Substitutions in a minibinder designed against LolA

The binder covered a stretch of β-sheet on the outer membrane lipoprotein carrier protein LolA, where nonpolar side chains and threonines lay among several arginines. The binder was a helical protein of 94 residues. All structures and effects on binding described here were computed, and experiments would be needed to confirm them.

Target sequence: MTLSRRDLGFGLAAIASLAALPAAAQSGLSAEDRATLATAQTYLQNLTSAQGTFTETGAGGQRRSGRFWLQRPGRMRFEYTDPAGLLVVSDGSNVKRYDPRLNVFRQVPLGATPLSTFLARNVRLDQGVRIDRVTRMQSGAFALTVRDSSRPNDGSVILAFAGNPMRLQEWTITEASGARTRTQLTSLTPASGLSASLFRLTDPTRRPGRN

Starting binder sequence: MEKLSEKEVKKVARKIIKYLDKINGGDEKDIDKVIKLLKKGISAGFDDIYLFYLAAEMADLLEDVKKNGFSKEKRKEFKSLYKDLKKQLEELIQ

The two are predicted to dock like this:
């Protein structure tokens, strides 16, 4: 039996590489978990623009619904039909929310939200993200529980993927307070040519009486 | 992996609710039983993705509680997750 140069080099180099890499890698993830994460990352990276419909269930059981658009990097619009007029818009820098019932406008930097990871120009679920759990169903559906690694106490997101062909089905955001909001995508269609105006929201509280 | 019948899944769901209600009321002696039941549902019975990942999250939380006890933060997490998971289990039982 003659060992190849590749076999001998692999044995020594792999030991050194494993010693250097395992200390830097996320603990508790199996090879199968990492393959599932890679599948999700490839899916999300390829989902560059999309639109559809959603339902939302808040912590109190209140159901809401509407339409959504997203465009990587960092842009999204959630336009509620119930309650009518509620808007959540990310312009790529800030997430803006307008509640017309209260006539209240608020915004936060996108980077201060868990969305900054999932709408990034380059999606990396193996860097900058702490993976708390990967769960797989026999059907092939799976869910990922993830946190922003730099802000682990800001809350978590569970992303769920299902279907044939596989697609993003829903997510659940758990805030630092423990409040949970489930968003189910009732339709999701890749899109092109989305107007940039979808992702702008000017503070409506500064428009006295018109419209 | 053996799949549970619809009748068996409902029985598992009812047992999970019973023990989670006890934990919510402060009776924590059966945490091991609840973890086993949640894992049984996950592996062999739950086929709704939402119920599935809520059950998985609860099992992990209870494993941590078993090891480290409840903190104020973990109790708050439990109560939030308990509400959502119980609702899904009740819908499955109907």
């Amino acid at each position: 039996m003659t060992l190849s140069r590749r076999d001998l080099g692999f044995g020594l180099a792999a030991i050194a590489s494993l010693a250097a890499l395992p200390a830097a890698a996320q603990s508790g993830l199996s090879a199968e978990d990492r393959a599932t994460l890679a599948t999700a990352q490839t899916y999300l990276q390829n989902l560059t623009s999309a639109q559809g419909t959603f339902t939302e269930t808040g912590a109190g059981g209140q159901r809401r619904s509407g339409r959504f658009w997203l465009q990587r990097p960092g842009r999204m619009r959630f336009e509620y039909t119930d309650p009518a007029g509620l808007l959540v818009v990310s312009d790529g820098s800030n997430v803006k929310r307008y509640d017309p019932r209260l006539n209240v406008f608020r915004q936060v930097p996108l980077g201060a939200t868990p969305l900054s990871t999932f709408l990034a120009r380059n999606v990396r679920l193996d860097q900058g993200v702490r993976i708390d759990r990967v769960t797989r169903m026999q059907s092939g559906a799976f869910a990922l529980t993830v946190r922003d690694s730099s802000r682990p106490n800001d809350g978590s997101v569970i992303l769920a993927f299902a279907g044939n062909p596989m697609r993003l089905q829903e997510w659940t955001i758990t805030e630092a307070s423990g409040a949970r909001t489930r968003t189910q995508l009732t339709s999701l269609t890749p899109a092109s040519g989305l107007s940039a105006s979808l992702f702008r929201l000017t503070d409506p509280t500064r428009r006295p009486g018109r419209n | 992996m053996e799949k549970l019948s619809e009748k068996e899944v409902k029985k598992v769901a009812r047992k999970i609710i019973k023990y989670l209600d006890k934990i919510n009321g402060g009776d924590e002696k059966d945490i091991d039983k609840v973890i086993k039941l949640l894992k049984k549902g996950i592996s062999a019975g739950f086929d709704d993705i939402y119920l599935f990942y809520l059950a998985a999250e609860m099992a992990d939380l209870l494993e941590d509680v078993k090891k480290n006890g409840f903190s104020k933060e973990k109790r708050k997490e439990f109560k939030s997750l308990y509400k959502d998971l119980k609702k899904q289990l009740e819908e499955l039982i109907q």

In the starting model, binder helix 3 supplied most of the interface. Its I49 and F52 lay against target M137, Y50 against target R182, and Y53 across the sheet around target I158. Binder E57 and helix 4 residue D84 formed salt bridges with target R180, and binder D60 formed one with target R133. Each variant was made from, and compared with, the best design up to that point, termed the baseline. All substitutions were in the binder.

F52Q was predicted to destabilize the complex substantially. The phenylalanine had covered target T135, R136 and M137, whereas glutamine retained only M137. The pose shifted, separating binder Y53 from target A160 and breaking the hydrogen bond from binder S80 to the backbone of target G178. A polar amide may have been poorly suited to the spot beside the methionine.

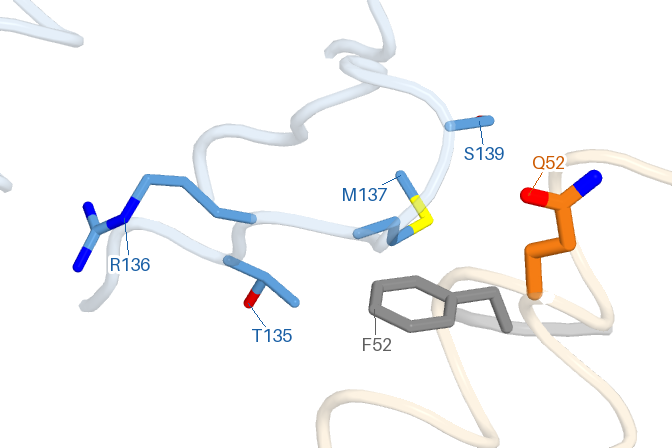
F52Q near target T135, R136 and M137, with the old side chain in gray, the new one in orange and target residues in blue. Here and below, any dashes link polar atoms that lie close in one sampled model; the discussion ignores those that don't recur across predictions.

With Y50H/D60E, predicted binding was essentially unchanged, and the baseline was kept. Histidine stayed against target R182 and added a hydrogen bond to it, while the longer E60 preserved the salt bridge with target R133. Both substitutions conserved the character of the original residue, which may explain why the pair was tolerated.

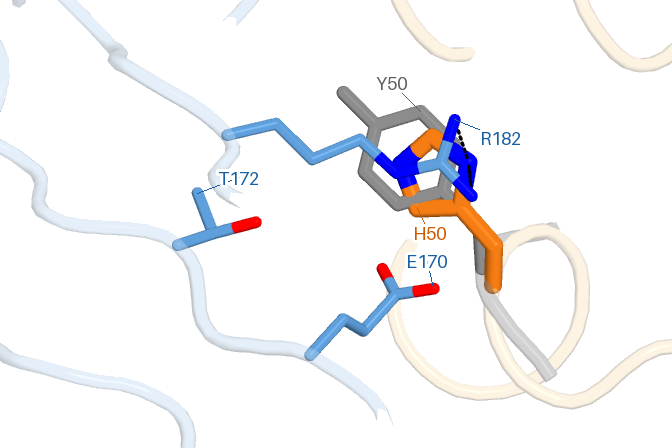
Y50H near target E170, T172 and R182.

Y53W left expected affinity about the same and was not adopted. The tyrosine had touched target A143, I158 and A160 and hydrogen-bonded to E170 and T172. Tryptophan kept I158 and donated a hydrogen bond to target T145 instead. Binder D48 gained a salt bridge with target R182 as binder E57 lost its bridge with R180, so gains and losses may have balanced.

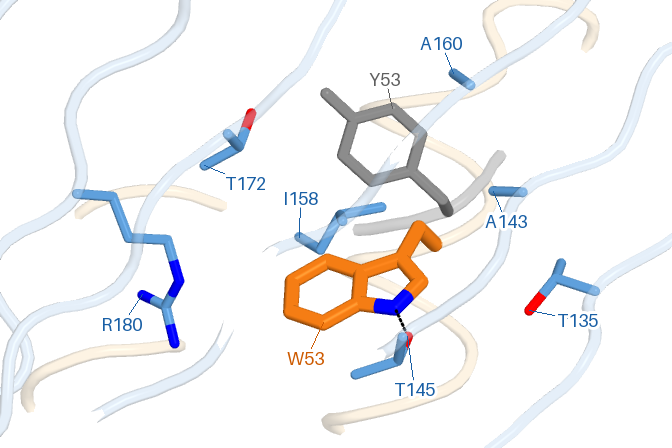
Y53W among target T145, I158, A160 and T172.

Y50L was predicted to weaken binding sharply. The tyrosine had rested against target R182, but with leucine no reliable binding arrangement emerged, leaving no new contacts to inspect. A flat, polar ring such as tyrosine or histidine plausibly suited the arginine's guanidinium group better than a branched hydrocarbon did.

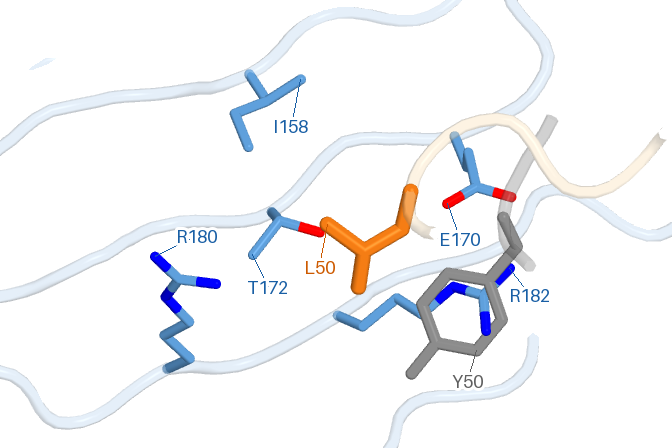
Y50L near target E170, T172 and R182.

E57K was expected to reduce affinity greatly. The glutamate had lain against target R133 and paired with target R180, and the lysine variant could not be placed on the target with confidence. Reversing the charge between these arginines probably replaced attraction with repulsion.

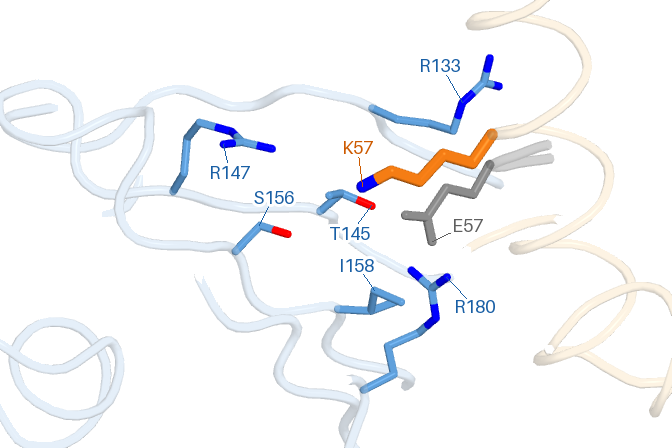
E57K near target R133, R147 and R180.

For Y53Q/K76R, predicted binding was reduced. Glutamine still touched target A143 and I158, but it hydrogen-bonded to T135 and T145 in place of E170 and T172. In helix 4, R76 only grazed target S177, as the lysine had. The altered contacts pointed to position 53, although the two effects were not separated.

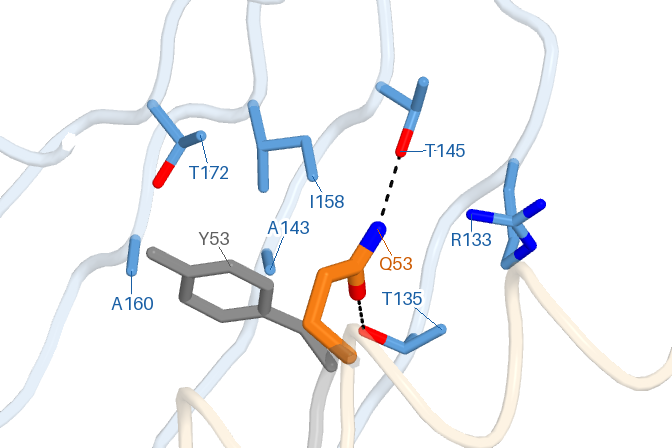
Y53Q among target T135, A143, T145 and I158.

K76Q had no appreciable effect on predicted binding, and the baseline stood. Glutamine turned the lysine's marginal contact into a hydrogen bond with the backbone of target S177. At the rim of an interface, such a bond competes with water and may contribute little.

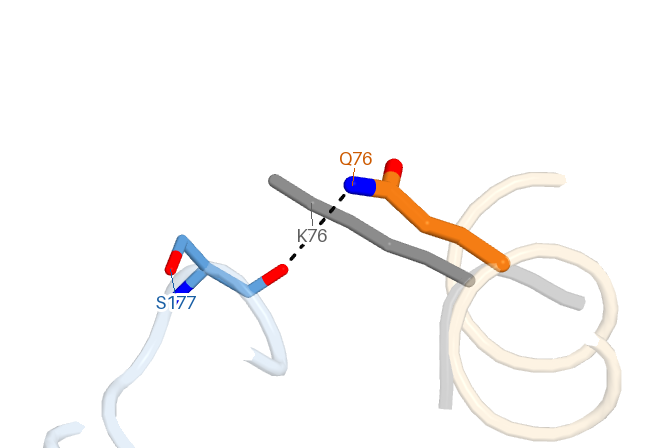
K76Q beside target S177.

D48P/L54V was predicted to destabilize the complex markedly. Binder D48, in the loop before helix 3, had only brushed target M137, and proline made no persistent contact. Valine, like the leucine, stayed at the fringe of target R180, while binder I49 gained contacts. These changes did not explain the loss. Proline restricts the backbone and valine favors helices less than leucine does, so either might have strained the binder itself.

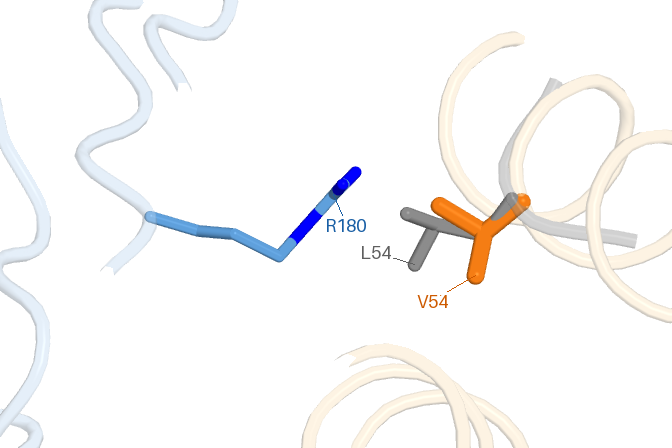
L54V beside target R180.

Y53F was expected to reduce affinity. Removing the hydroxyl eliminated the hydrogen bonds to target E170 and T172, and the ring retained only I158. The salt bridge from binder E57 to target R180 also disappeared. Given the tolerance of tryptophan, a large ring here may have needed a hydrogen-bonding group to anchor it among the polar residues.

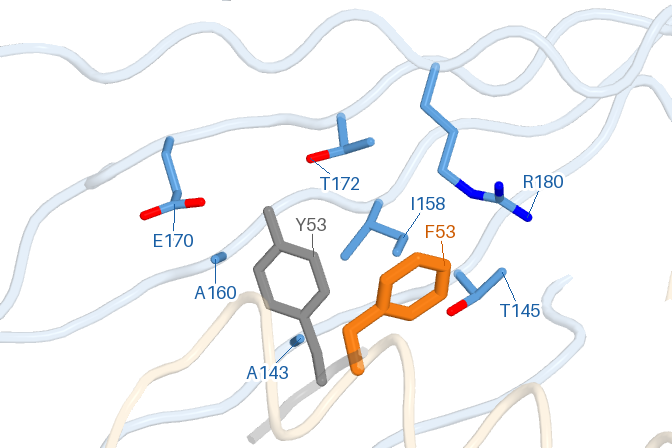
Y53F among target I158, E170 and T172.

A56F was predicted to weaken binding considerably. The alanine had scarcely reached target R133 and T135, and phenylalanine pressed against both. However, binder F52 lost target R136, Y53 lost A143, and E57 lost its salt bridge with R180. The rigid ring seemed to make its contacts at the expense of its neighbors.

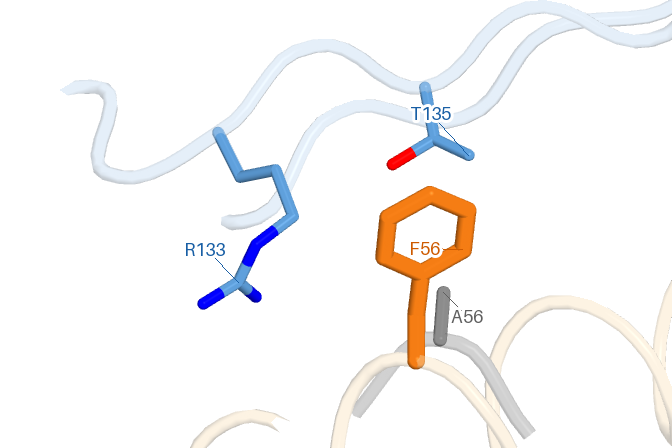
A56F beside target R133 and T135.

With Y50F/E57Y, predicted binding was strongly reduced. No dependable model of the complex was obtained. The pair removed both the hydroxyl from the ring beside target R182 and the carboxylate that had paired with target R180. Either loss could have been responsible, as each echoed an earlier substitution at the same position.

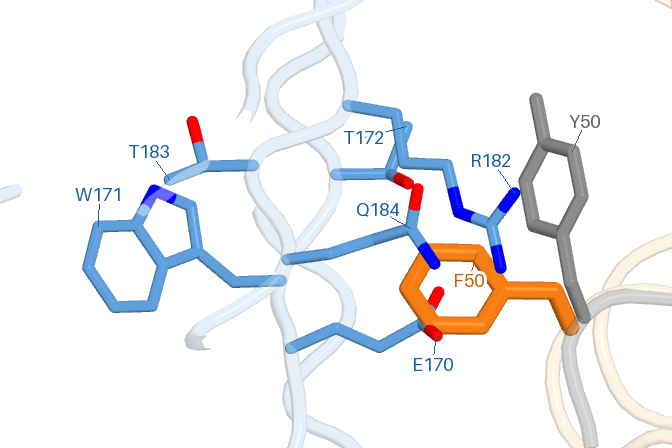
Y50F near target E170, T172 and R182, with the variant laid onto the earlier design's pose.

I42M/A56V left the predicted stability of the complex roughly unchanged and was set aside. Position 42, in helix 2, had no lasting target contact with either side chain. Valine reached target R133, while binder I49 gained target A160 and Y53 lost A143 and A160. Modest bulk at position 56 thus appeared acceptable, without evident benefit.

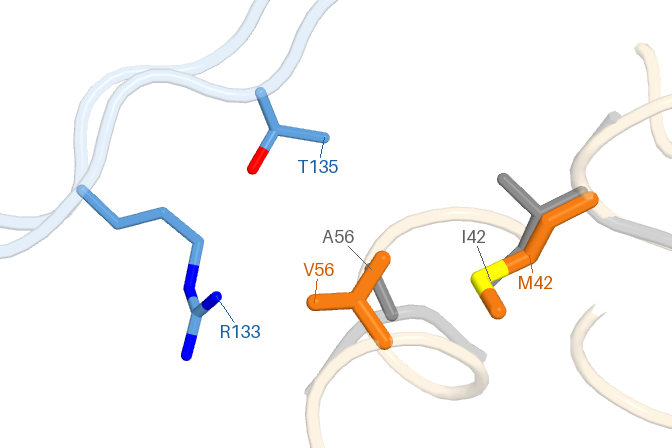
A56V and I42M, with target R133 and T135.

Y50Q was predicted to weaken binding. Glutamine remained against target R182 and hydrogen-bonded to it, but binder E57 exchanged its salt bridge with R180 for a hydrogen bond to target T145. Histidine had also bonded to R182 and was tolerated alongside D60E, suggesting that position 50 needed a ring as well as polarity.

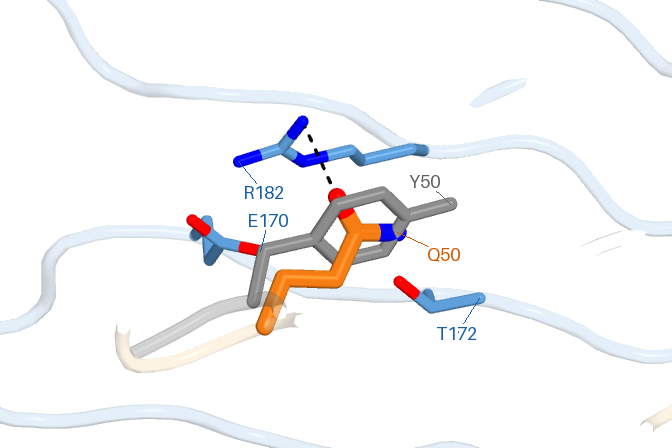
Y50Q near target E170, T172 and R182.

F52A was predicted to stabilize the complex and became the new baseline. Alanine gave up target T135 and R136 and kept M137. Binder I49 gained target A141 and F142, and the backbone of binder S43 formed a hydrogen bond with Q138 in a target loop, although the E57 salt bridge with R180 was lost. Glutamine at position 52 had also kept only M137, so that contact could not explain the difference. A small nonpolar side chain may have let this end of the binder settle closer without burying an amide.

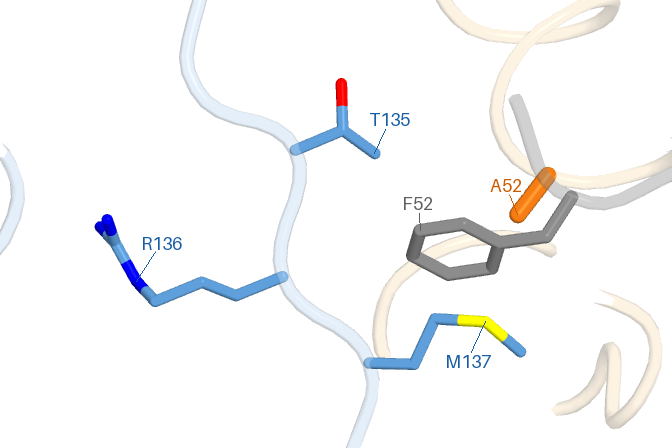
F52A near target T135, R136 and M137.

Y53V/A56E was expected to enhance affinity further, and both substitutions were carried forward. Valine lost the tyrosine's hydrogen bonds and lay against target T135 and I158. Where alanine had simply touched target R133, glutamate formed a salt bridge with it and a hydrogen bond with T135. Binder D48 paired with target R182 despite approaching the like-charged E170, while binder S80 lost its hydrogen bonds to R180. A compact residue at 53 may have complemented a new polar anchor at 56, but neither substitution was tested alone.

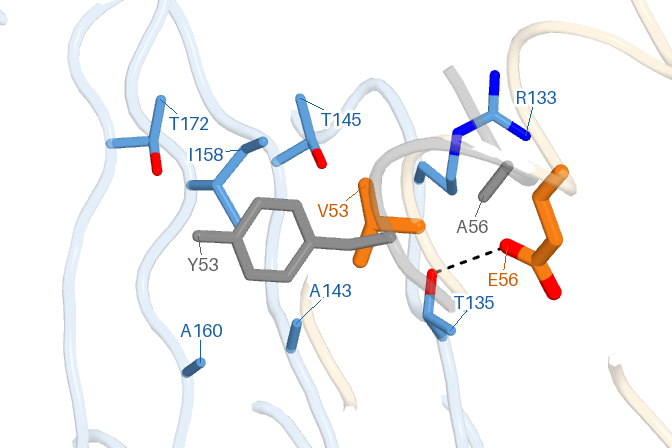
Y53V/A56E among target R133, T135 and I158.

With S43E/D84S, predicted binding was improved again, and this variant became the baseline. Position 43, in helix 2, kept its hydrogen bond to target Q138, which came from the backbone and so did not require serine. S84 touched target R180 but gave up the aspartate's salt bridge. Binder S80 regained its hydrogen bonds to R180, and Y50 reached target I158. These rearrangements may have outweighed the lost ion pair, though the gain could not be assigned to either substitution.

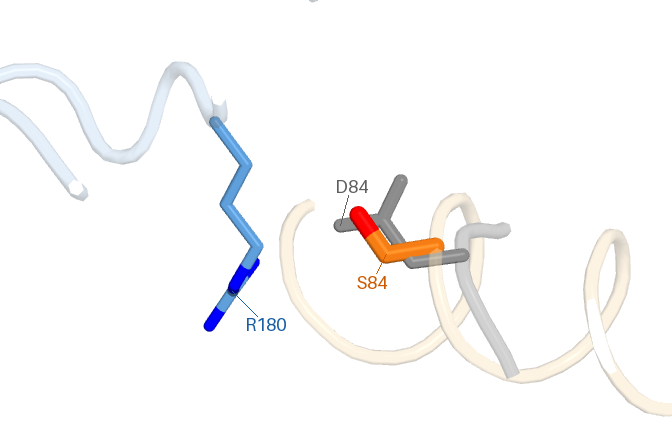
D84S beside target R180.

E56V/S80F was predicted to destabilize the complex severely and was discarded. Valine still touched target R133 but lost the salt bridge and the hydrogen bond to T135. Phenylalanine lay against target G178 and A179 without the serine's hydrogen bonds to G178 and R180. The bond from binder E43 to target Q138 was also lost. Nonpolar contact apparently could not replace these polar interactions, although the share of each site remained unknown.

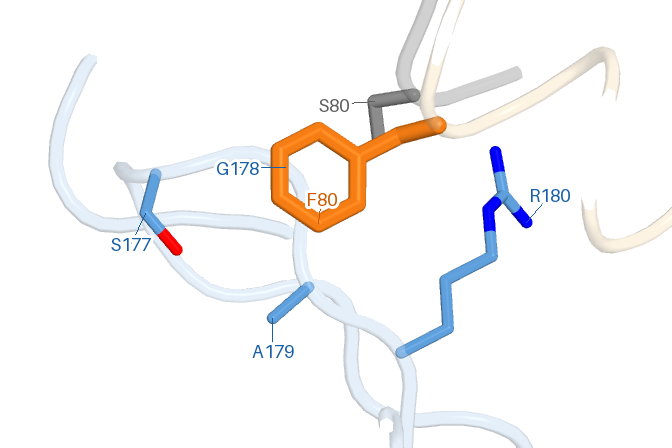
S80F near target G178, A179 and R180.

The best design overall carried S43E/F52A/Y53V/A56E/D84S. It was predicted to bind much more strongly than the starting design, and its interface was modelled with confidence. In that model, binder E57 again paired with target R180, and binder Q88 hydrogen-bonded to target R182.

Final binder sequence: MEKLSEKEVKKVARKIIKYLDKINGGDEKDIDKVIKLLKKGIEAGFDDIYLAVLAEEMADLLEDVKKNGFSKEKRKEFKSLYKSLKKQLEELIQ

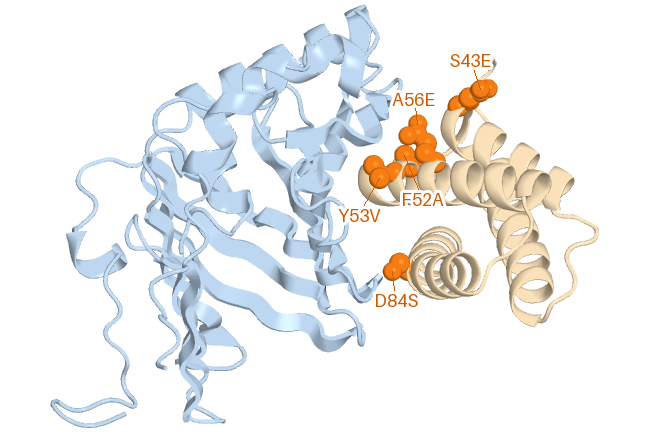
The final complex, with the target in pale blue, the binder in pale orange and side chains that differ from the start as orange spheres.

Overall, the predictions favored compact nonpolar residues at the center of binder helix 3, with I49, A52 and V53 covering the target surface around M137, A143, I158 and A160. Around this center they favored a polar ring at position 50 against target R182, and acidic residues at 56, 57 and 60 facing target R133 and R180. Serines at 80 and 84 suited the edge near target G178 and R180, while the backbone at 43 held target Q138. The support for V53, E56, S80 and S84 came from paired substitutions. The predictions disfavored leucine or glutamine at 50, glutamine at 52, phenylalanine at 53 or 56, lysine at 57, the D48P/L54V pair, and replacing the polar groups at 56 and 80 together with nonpolar ones.